The target is a YfaZ family protein from Desulfurivibrio.

Target sequence: MKKLVTAALVALTMTGAQQAQAASFDLNLNDYSVQAKLAGPVANDAQLHLRFLYNDKRSLTMSSADLEFQAMIEEAPGFGIGLGVGVLGGRKKSSKANQDMLGVPVGLRFYFQPAGAENLEFQGKVFYTPKLLSFADLDRMLERRARIGYAISPTVQIYIEYQHIRANFDDLNNRTIDNNIRVGFKARF

Starting minibinder, the first baseline: HKISLLEFSDNLFLMNYSVLKFGEEFDGGKKKKEFEKAIKELVEAYKKVRKPLEEWQREREAREAAA

The two are predicted to dock like this:
């Protein structure tokens, strides 16, 4: 019984929405910032995400690696959630001092592909680095992201993405360190 | 791979609990009280969320079995 249900779930996910993916590359940008991502499977239902973000306007350089465990939600067709945990590191420059960041974020990714709108995908991300898991100059961090994507081929999606990152530092209160809209693409290979 | 909202809630709790326990051990006992407080708060939040989800799933399963 479990084996038949598992086979059916795999077949279902393969017929309507691409799932059994090997690896992917994301690049998104605007006038003053660029973000690159590489993701790939490392186990069943687990993906590793590597991200590099540079924002010239905010003088921010940040890299992160996170492990995501994905599942579709039985109660919400077309909707998937990923649980994430990772590490982040980076630097925010200011006129008085550089703020070094190191932390262990935890959070969620959300995925939705509406039935009948086969090429459309909505994504969200909420990652939080609590004070107890923040190091160097970082006190805590909240990252929020929303994306609308459109598949232009079986392997390439274009998208528009909003990302907001707010950090508290030991010597400085709340700072928005990324807050913008980017356009980009994702390629699966 | 499909899971229920109840299973998701359990997985979310387990992940956060494990991360906090790892952080507590990595810290070497310096912030033991803060980690234990955070874990206790996590457990209490999980209890508040789990009960309604369990009840809702039980009701749904009963309706599907009757059909």
């Amino acid at each position: 019984m479990k084996k038949l249900v598992t086979a059916a779930l795999v077949a279902l996910t393969m017929t309507g929405a691409q799932q059994a993916q090997a690896a992917s590359f994301d690049l998104n940008l605007n006038d003053y910032s660029v973000q690159a991502k590489l993701a790939g499977p490392v186990a069943n239902d687990a993906q590793l995400h590597l991200r590099f973000l540079y924002n010239d306007k905010r003088s921010l350089t940040m890299s992160s690696a996170d492990l995501e465990f994905q599942a579709m939600i039985e109660e919400a067709p077309g909707f998937g959630i990923g649980l994430g945990v990772g590490v982040l590191g980076g630097r925010k420059k200011s006129s008085k001092a550089n703020q070094d960041m190191l932390g262990v974020p935890v959070g969620l990714r959300f995925y939705f592909q509406p039935a009948g709108a086969e090429n459309l995908e909505f994504q969200g991300k909420v990652f939080y680095t609590p004070k107890l898991l923040s190091f160097a100059d970082l006190d805590r961090m909240l990252e929020r992201r929303a994306r609308i994507g459109y598949a232009i081929s079986p392997t390439v999606q274009i998208y528009i993405e909003y990302q907001h990152i707010r950090a508290n530092f030991d010597d400085l209160n709340n700072r928005t360190i990324d807050n913008n809209i980017r356009v980009g693409f994702k390629a699966r290979f | 791979h499909k899971i229920s909202l109840l299973e998701f809630s359990d997985n979310l709790f387990l992940m956060n609990y494990s991360v906090l326990k790892f952080g507590e051990e990595f810290d070497g006992g310096k912030k033991k009280k803060e980690f234990e407080k955070a874990i206790k708060e996590l457990v209490e939040a999980y209890k508040k969320v789990r009960k309604p989800l369990e009840e809702w799933q039980r009701e749904r399963e009963a309706r599907e079995a009757a059909a």

Every structure here, and every verdict on whether binding rises, falls or holds, is computed rather than measured.

Does Gly23Glu impair this binder's binding to the target?

Prediction: Yes, severely. Gly23, in the binder's first helix, only grazes the target's Leu133, and with glutamate there the mutant has no reliable bound structure. A larger, charged side chain probably fits poorly beside that leucine.

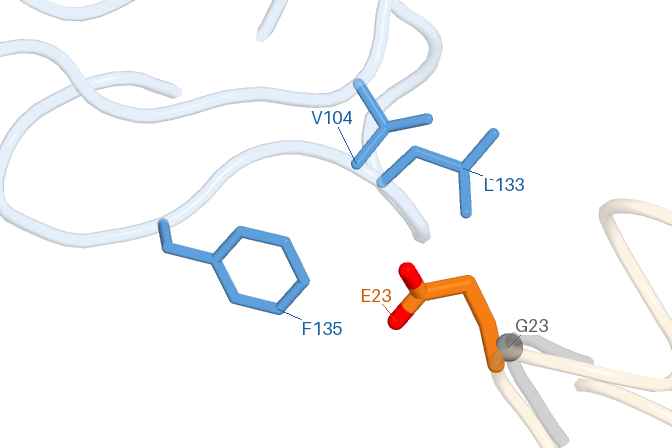
Gly23Glu near the target's Val104, Leu133 and Phe135, with the old residue in gray, the new in orange and target residues in blue. These views use one predicted model apiece and draw its polar contacts as dashes; the text goes by what most predictions agree on, which may be fewer bonds.

Does Ile3Val with Phe8Ser improve binding?

Prediction: No, it is a large regression. In the baseline, Ile3 rests against the target's Ala71 and forms backbone hydrogen bonds with Met72 and Glu74, while Phe8 lies against the target's Ile73, Ile81, Leu83 and Leu108. The mutant cannot be placed with confidence. Putting a small polar serine on that hydrophobic patch is the likelier cause, though the mutations are not separated.

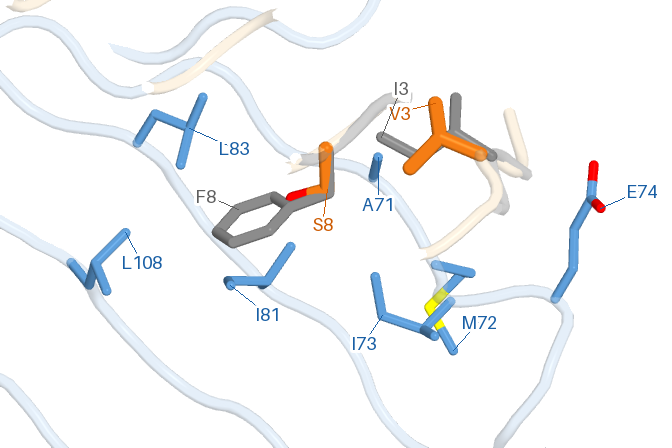
Ile3Val and Phe8Ser with the target's Ala71 to Glu74, Ile81, Leu83 and Leu108.

How should Met15Lys fare against the baseline?

Prediction: Likely much worse. Met15 extends from the first helix onto the target's Leu83 and Gly84, whereas the lysine mutant finds no convincing position. Lysine is similarly long and flexible, but its charge is presumably costly on this nonpolar surface.

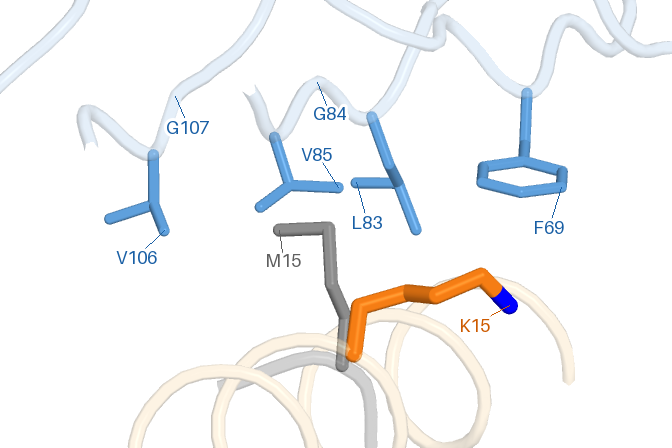
Met15Lys with the target's Leu83, Gly84, Val85 and Val106.

Does Ser4His weaken binding?

Prediction: No, binding is about unchanged. Ser4, in the binder's opening loop, just brushes the target's Glu74 and Glu75. Histidine meets both more fully and hydrogen-bonds to Glu75, and the binder's His1 gains a hydrogen bond to the target's Asp45. These additions bring no clear benefit, so Ser4 stays.

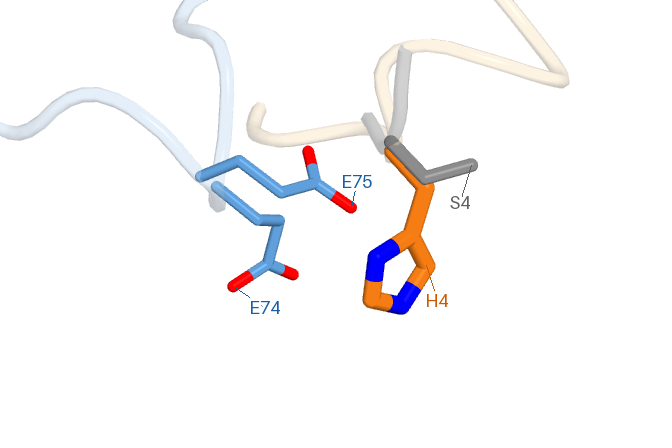
Ser4His beside the target's Glu74 and Glu75.

Is the Leu12Phe mutant an improvement?

Prediction: Yes. Leu12, in the first helix, touches the target's Leu83. Phenylalanine keeps that contact and also reaches Leu108, so its ring probably covers the hydrophobic strands more completely. This mutant becomes the baseline.

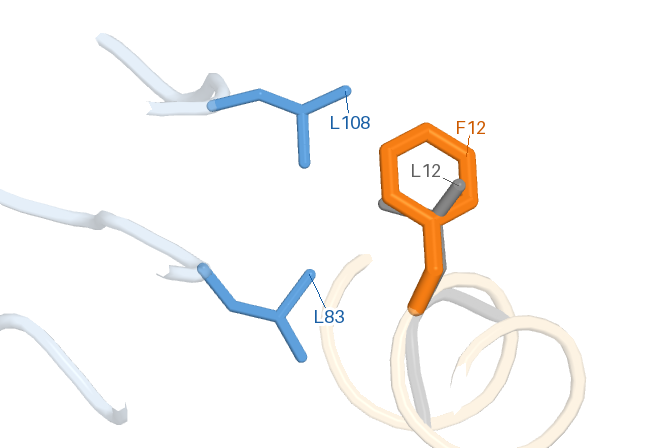
Leu12Phe with the target's Leu83 and Leu108.

What is the expected effect of Phe35Glu?

Prediction: Binding is likely much impaired. Position 35, in the second helix, contacts the target's Leu132 before and after, but a carboxylate is probably a poor substitute for an aromatic ring against leucine. Nearby contacts shift too: the binder's Glu34 leaves Leu132, while its Leu20, Phe26 and Lys31 gain contacts with the target's Leu132, Phe135 and Lys131 backbone, respectively.

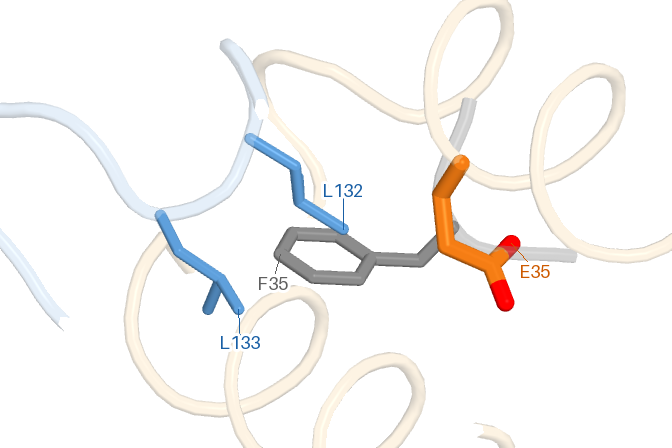
Phe35Glu next to the target's Leu132 and Leu133.

Does Phe8Leu with Val19Ile impair binding?

Prediction: No, binding holds about level. Leu8 keeps the target's Ile81 and Leu83 but loses Ile73 and Leu108. Ile19, further along the first helix, meets the target's Val85 and Val106 just as valine does. Elsewhere, the binder's Leu5 gains contact with the target's Ile73 and Glu75, and its Arg60 forms a salt bridge with Glu74, perhaps offsetting the lost ring. Neither mutation is kept.

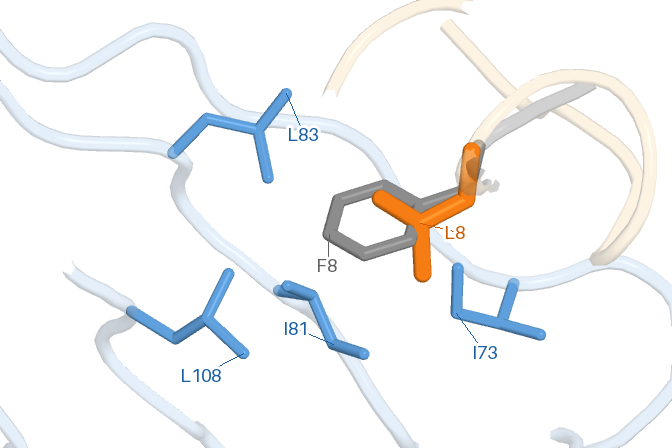
Phe8Leu among the target's Ile73, Ile81, Leu83 and Leu108.

Does Lys2Ile with Val19Ile represent an improvement?

Prediction: No, a major regression, with no trustworthy bound arrangement. In the baseline, Lys2 lies against the target's Glu74, and Val19 against its Val85 and Val106. Since Ile19 is tolerated alongside Leu8, suspicion falls on the loss of a positive charge near Glu74, although Lys2Ile is not tested alone.

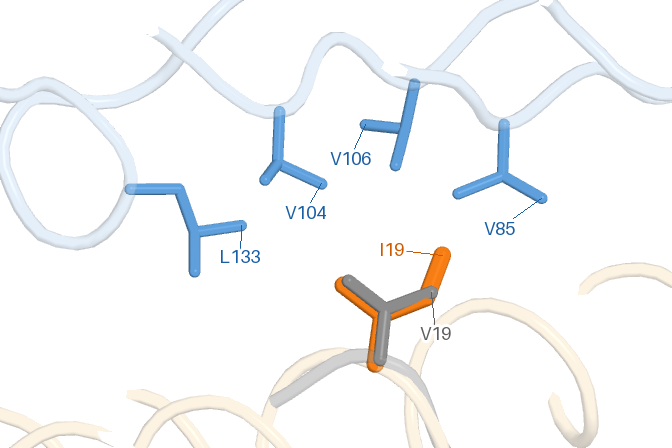
Val19Ile, overlaid on the earlier design's pose, with the target's Val85, Val104, Val106 and Leu133.

Where should Phe12Thr with Val19Ile stand relative to the baseline?

Prediction: Likely far below it. Ile19 preserves the contacts with the target's Val85 and Val106, but Thr12 touches only Leu83, giving up Leu108. Leucine also falls short of Leu108, so threonine's small size and polar hydroxyl may add to the cost. The pairing leaves the blame uncertain.

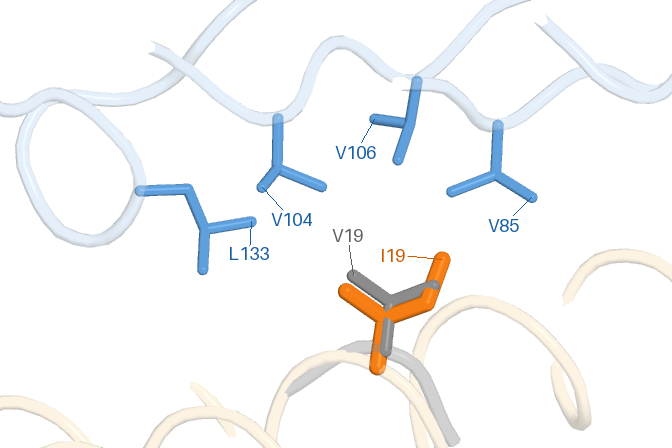
Val19Ile with the target's Val85, Val104, Val106 and Leu133.

Does Phe8Trp harm binding?

Prediction: Yes, greatly. Tryptophan retains phenylalanine's contacts with the target's Ile73, Ile81 and Leu108 but loses Leu83, which even leucine keeps. The bulkier double ring may be unable to settle into this site.

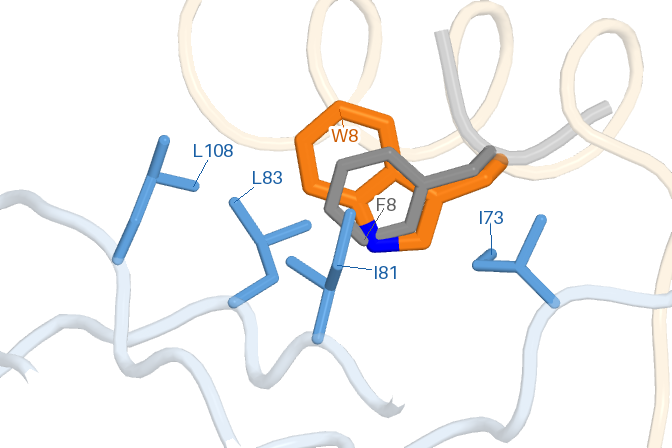
Phe8Trp among the target's Ile73, Ile81, Leu83 and Leu108.

Is His1Ser with Glu61Lys an improvement?

Prediction: Yes. His1 leans on the target's Asp45, whereas Ser1 hydrogen-bonds to it through both side chain and backbone, while keeping the backbone bond to Met72. Position 61, in the second helix, has no lasting target contact as either residue, and the binder's Arg60 loses its salt bridge to the target's Glu75. Serine's bonds are a plausible explanation, but Lys61 could also help by adding positive charge toward an acidic region. Both mutations enter the baseline.

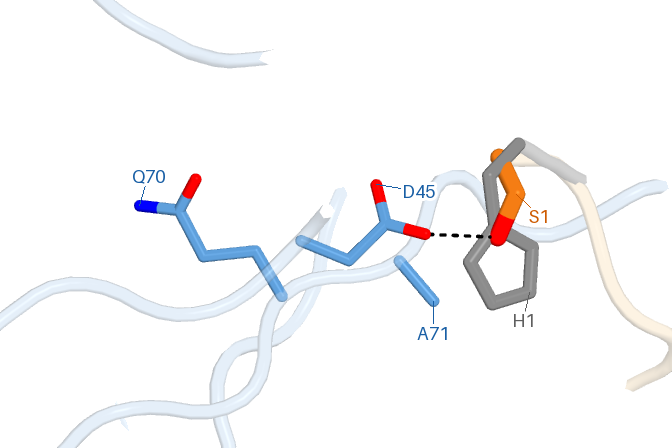
His1Ser with the target's Asp45, Gln70 and Ala71.

How is Arg60Phe expected to compare with the baseline?

Prediction: Likely comparable. Arg60, late in the second helix, lies against the target's Glu75 and hydrogen-bonds to its backbone, and phenylalanine keeps the contact without the bond. The binder's Phe8 and Phe12 pick up the target's Gly82 and Gly107, respectively, while Ser1 loses its backbone bond to Asp45. Arginine seems dispensable, but with no gain it stays.

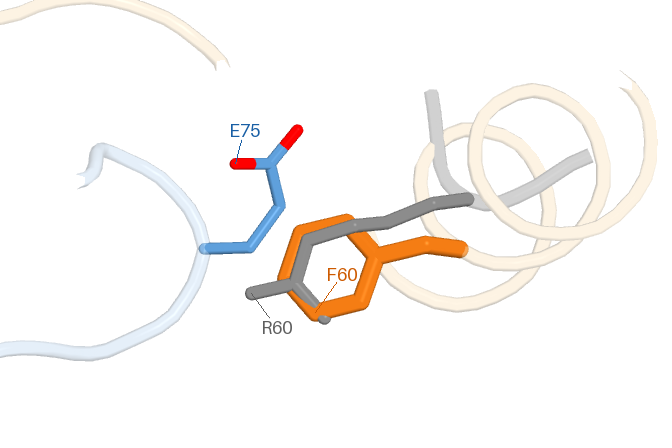
Arg60Phe beside the target's Glu75.

Does Ser1Gln with Val19Thr impair binding?

Prediction: Yes, it does. Gln1 holds the backbone bond to the target's Met72 but loses serine's bonds to Asp45. Thr19, with a hydroxyl in place of a methyl group, keeps the target's Val106 and loses Val85. Either loss could account for the decline.

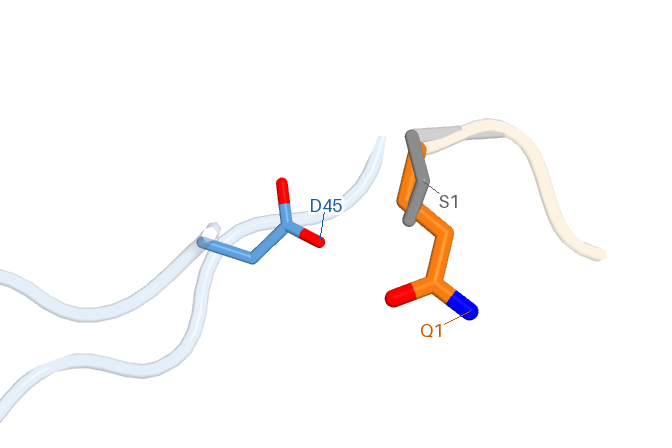
Ser1Gln near the target's Asp45.

Does Gly23Ala with Phe26Ala improve binding?

Prediction: No, it is neither better nor worse. Ala23 skims the target's Leu133 as glycine does, and position 26, also in the first helix, has no persistent target contact either way. Position 23 apparently accepts a methyl group where it rejects glutamate. The baseline is unchanged.

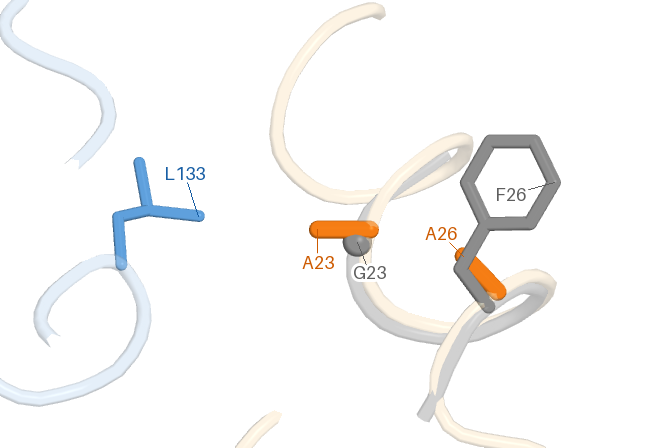
Gly23Ala and Phe26Ala with the target's Leu133.

What outcome is expected for Leu5Arg?

Prediction: Binding is likely severely impaired. Leu5, at the start of the first helix, sits against the target's Ile73 and makes a backbone hydrogen bond to Glu75. With arginine, no dependable complex emerges. Despite the acidic residues nearby, this position seems to need nonpolar contact with Ile73.

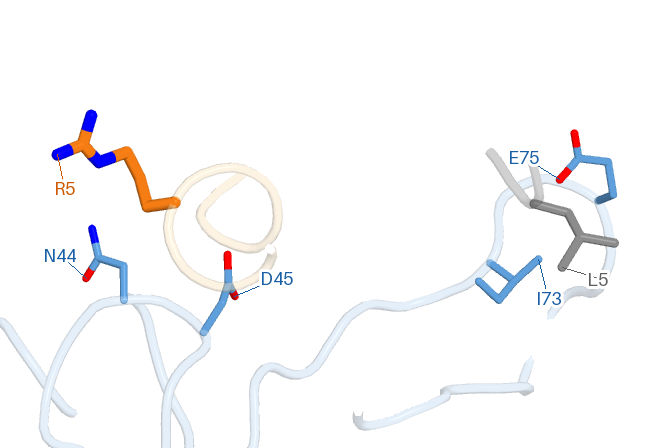
Leu5Arg, overlaid on the earlier design's pose, with the target's Asn44, Asp45, Ile73 and Glu75.

The best design carries His1Ser, Leu12Phe and Glu61Lys, and is predicted to bind far better than the starting one, with a confidently modelled interface.

Final sequence: SKISLLEFSDNFFLMNYSVLKFGEEFDGGKKKKEFEKAIKELVEAYKKVRKPLEEWQRERKAREAAA

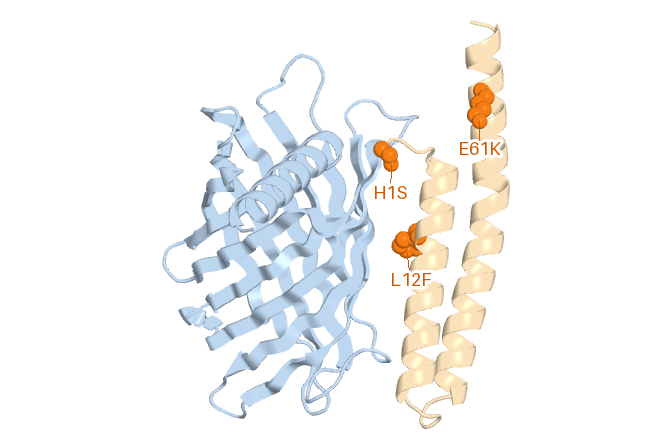
The final complex, with the target in pale blue, the binder in pale orange and the side chains that differ from the start as orange spheres.

For this target, the predictions favor a hydrophobic stripe along the binder's first helix. Leu5 covers the target's Ile73, Phe8 and Phe12 share its Leu83 and Leu108, Met15 spans Leu83 to Val85, and Val19 meets Val85 and Val106. Fit appears to matter, since phenylalanine beats leucine at position 12 but tryptophan fares badly at position 8. On the second helix, they favor keeping Phe35 against the target's Leu132.

At the binder's N-terminus, the preferred designs pair their backbone with the target's Met72 and Glu74. More tentatively, they place a serine by its Asp45 and keep Lys2 near its Glu74. Positions 4, 26 and 60 look more forgiving, while position 23 is best kept small. The predictions argue against charged side chains at binder positions 5, 15, 23 and 35 and, less directly, against small polar ones at 8, 12 and 19.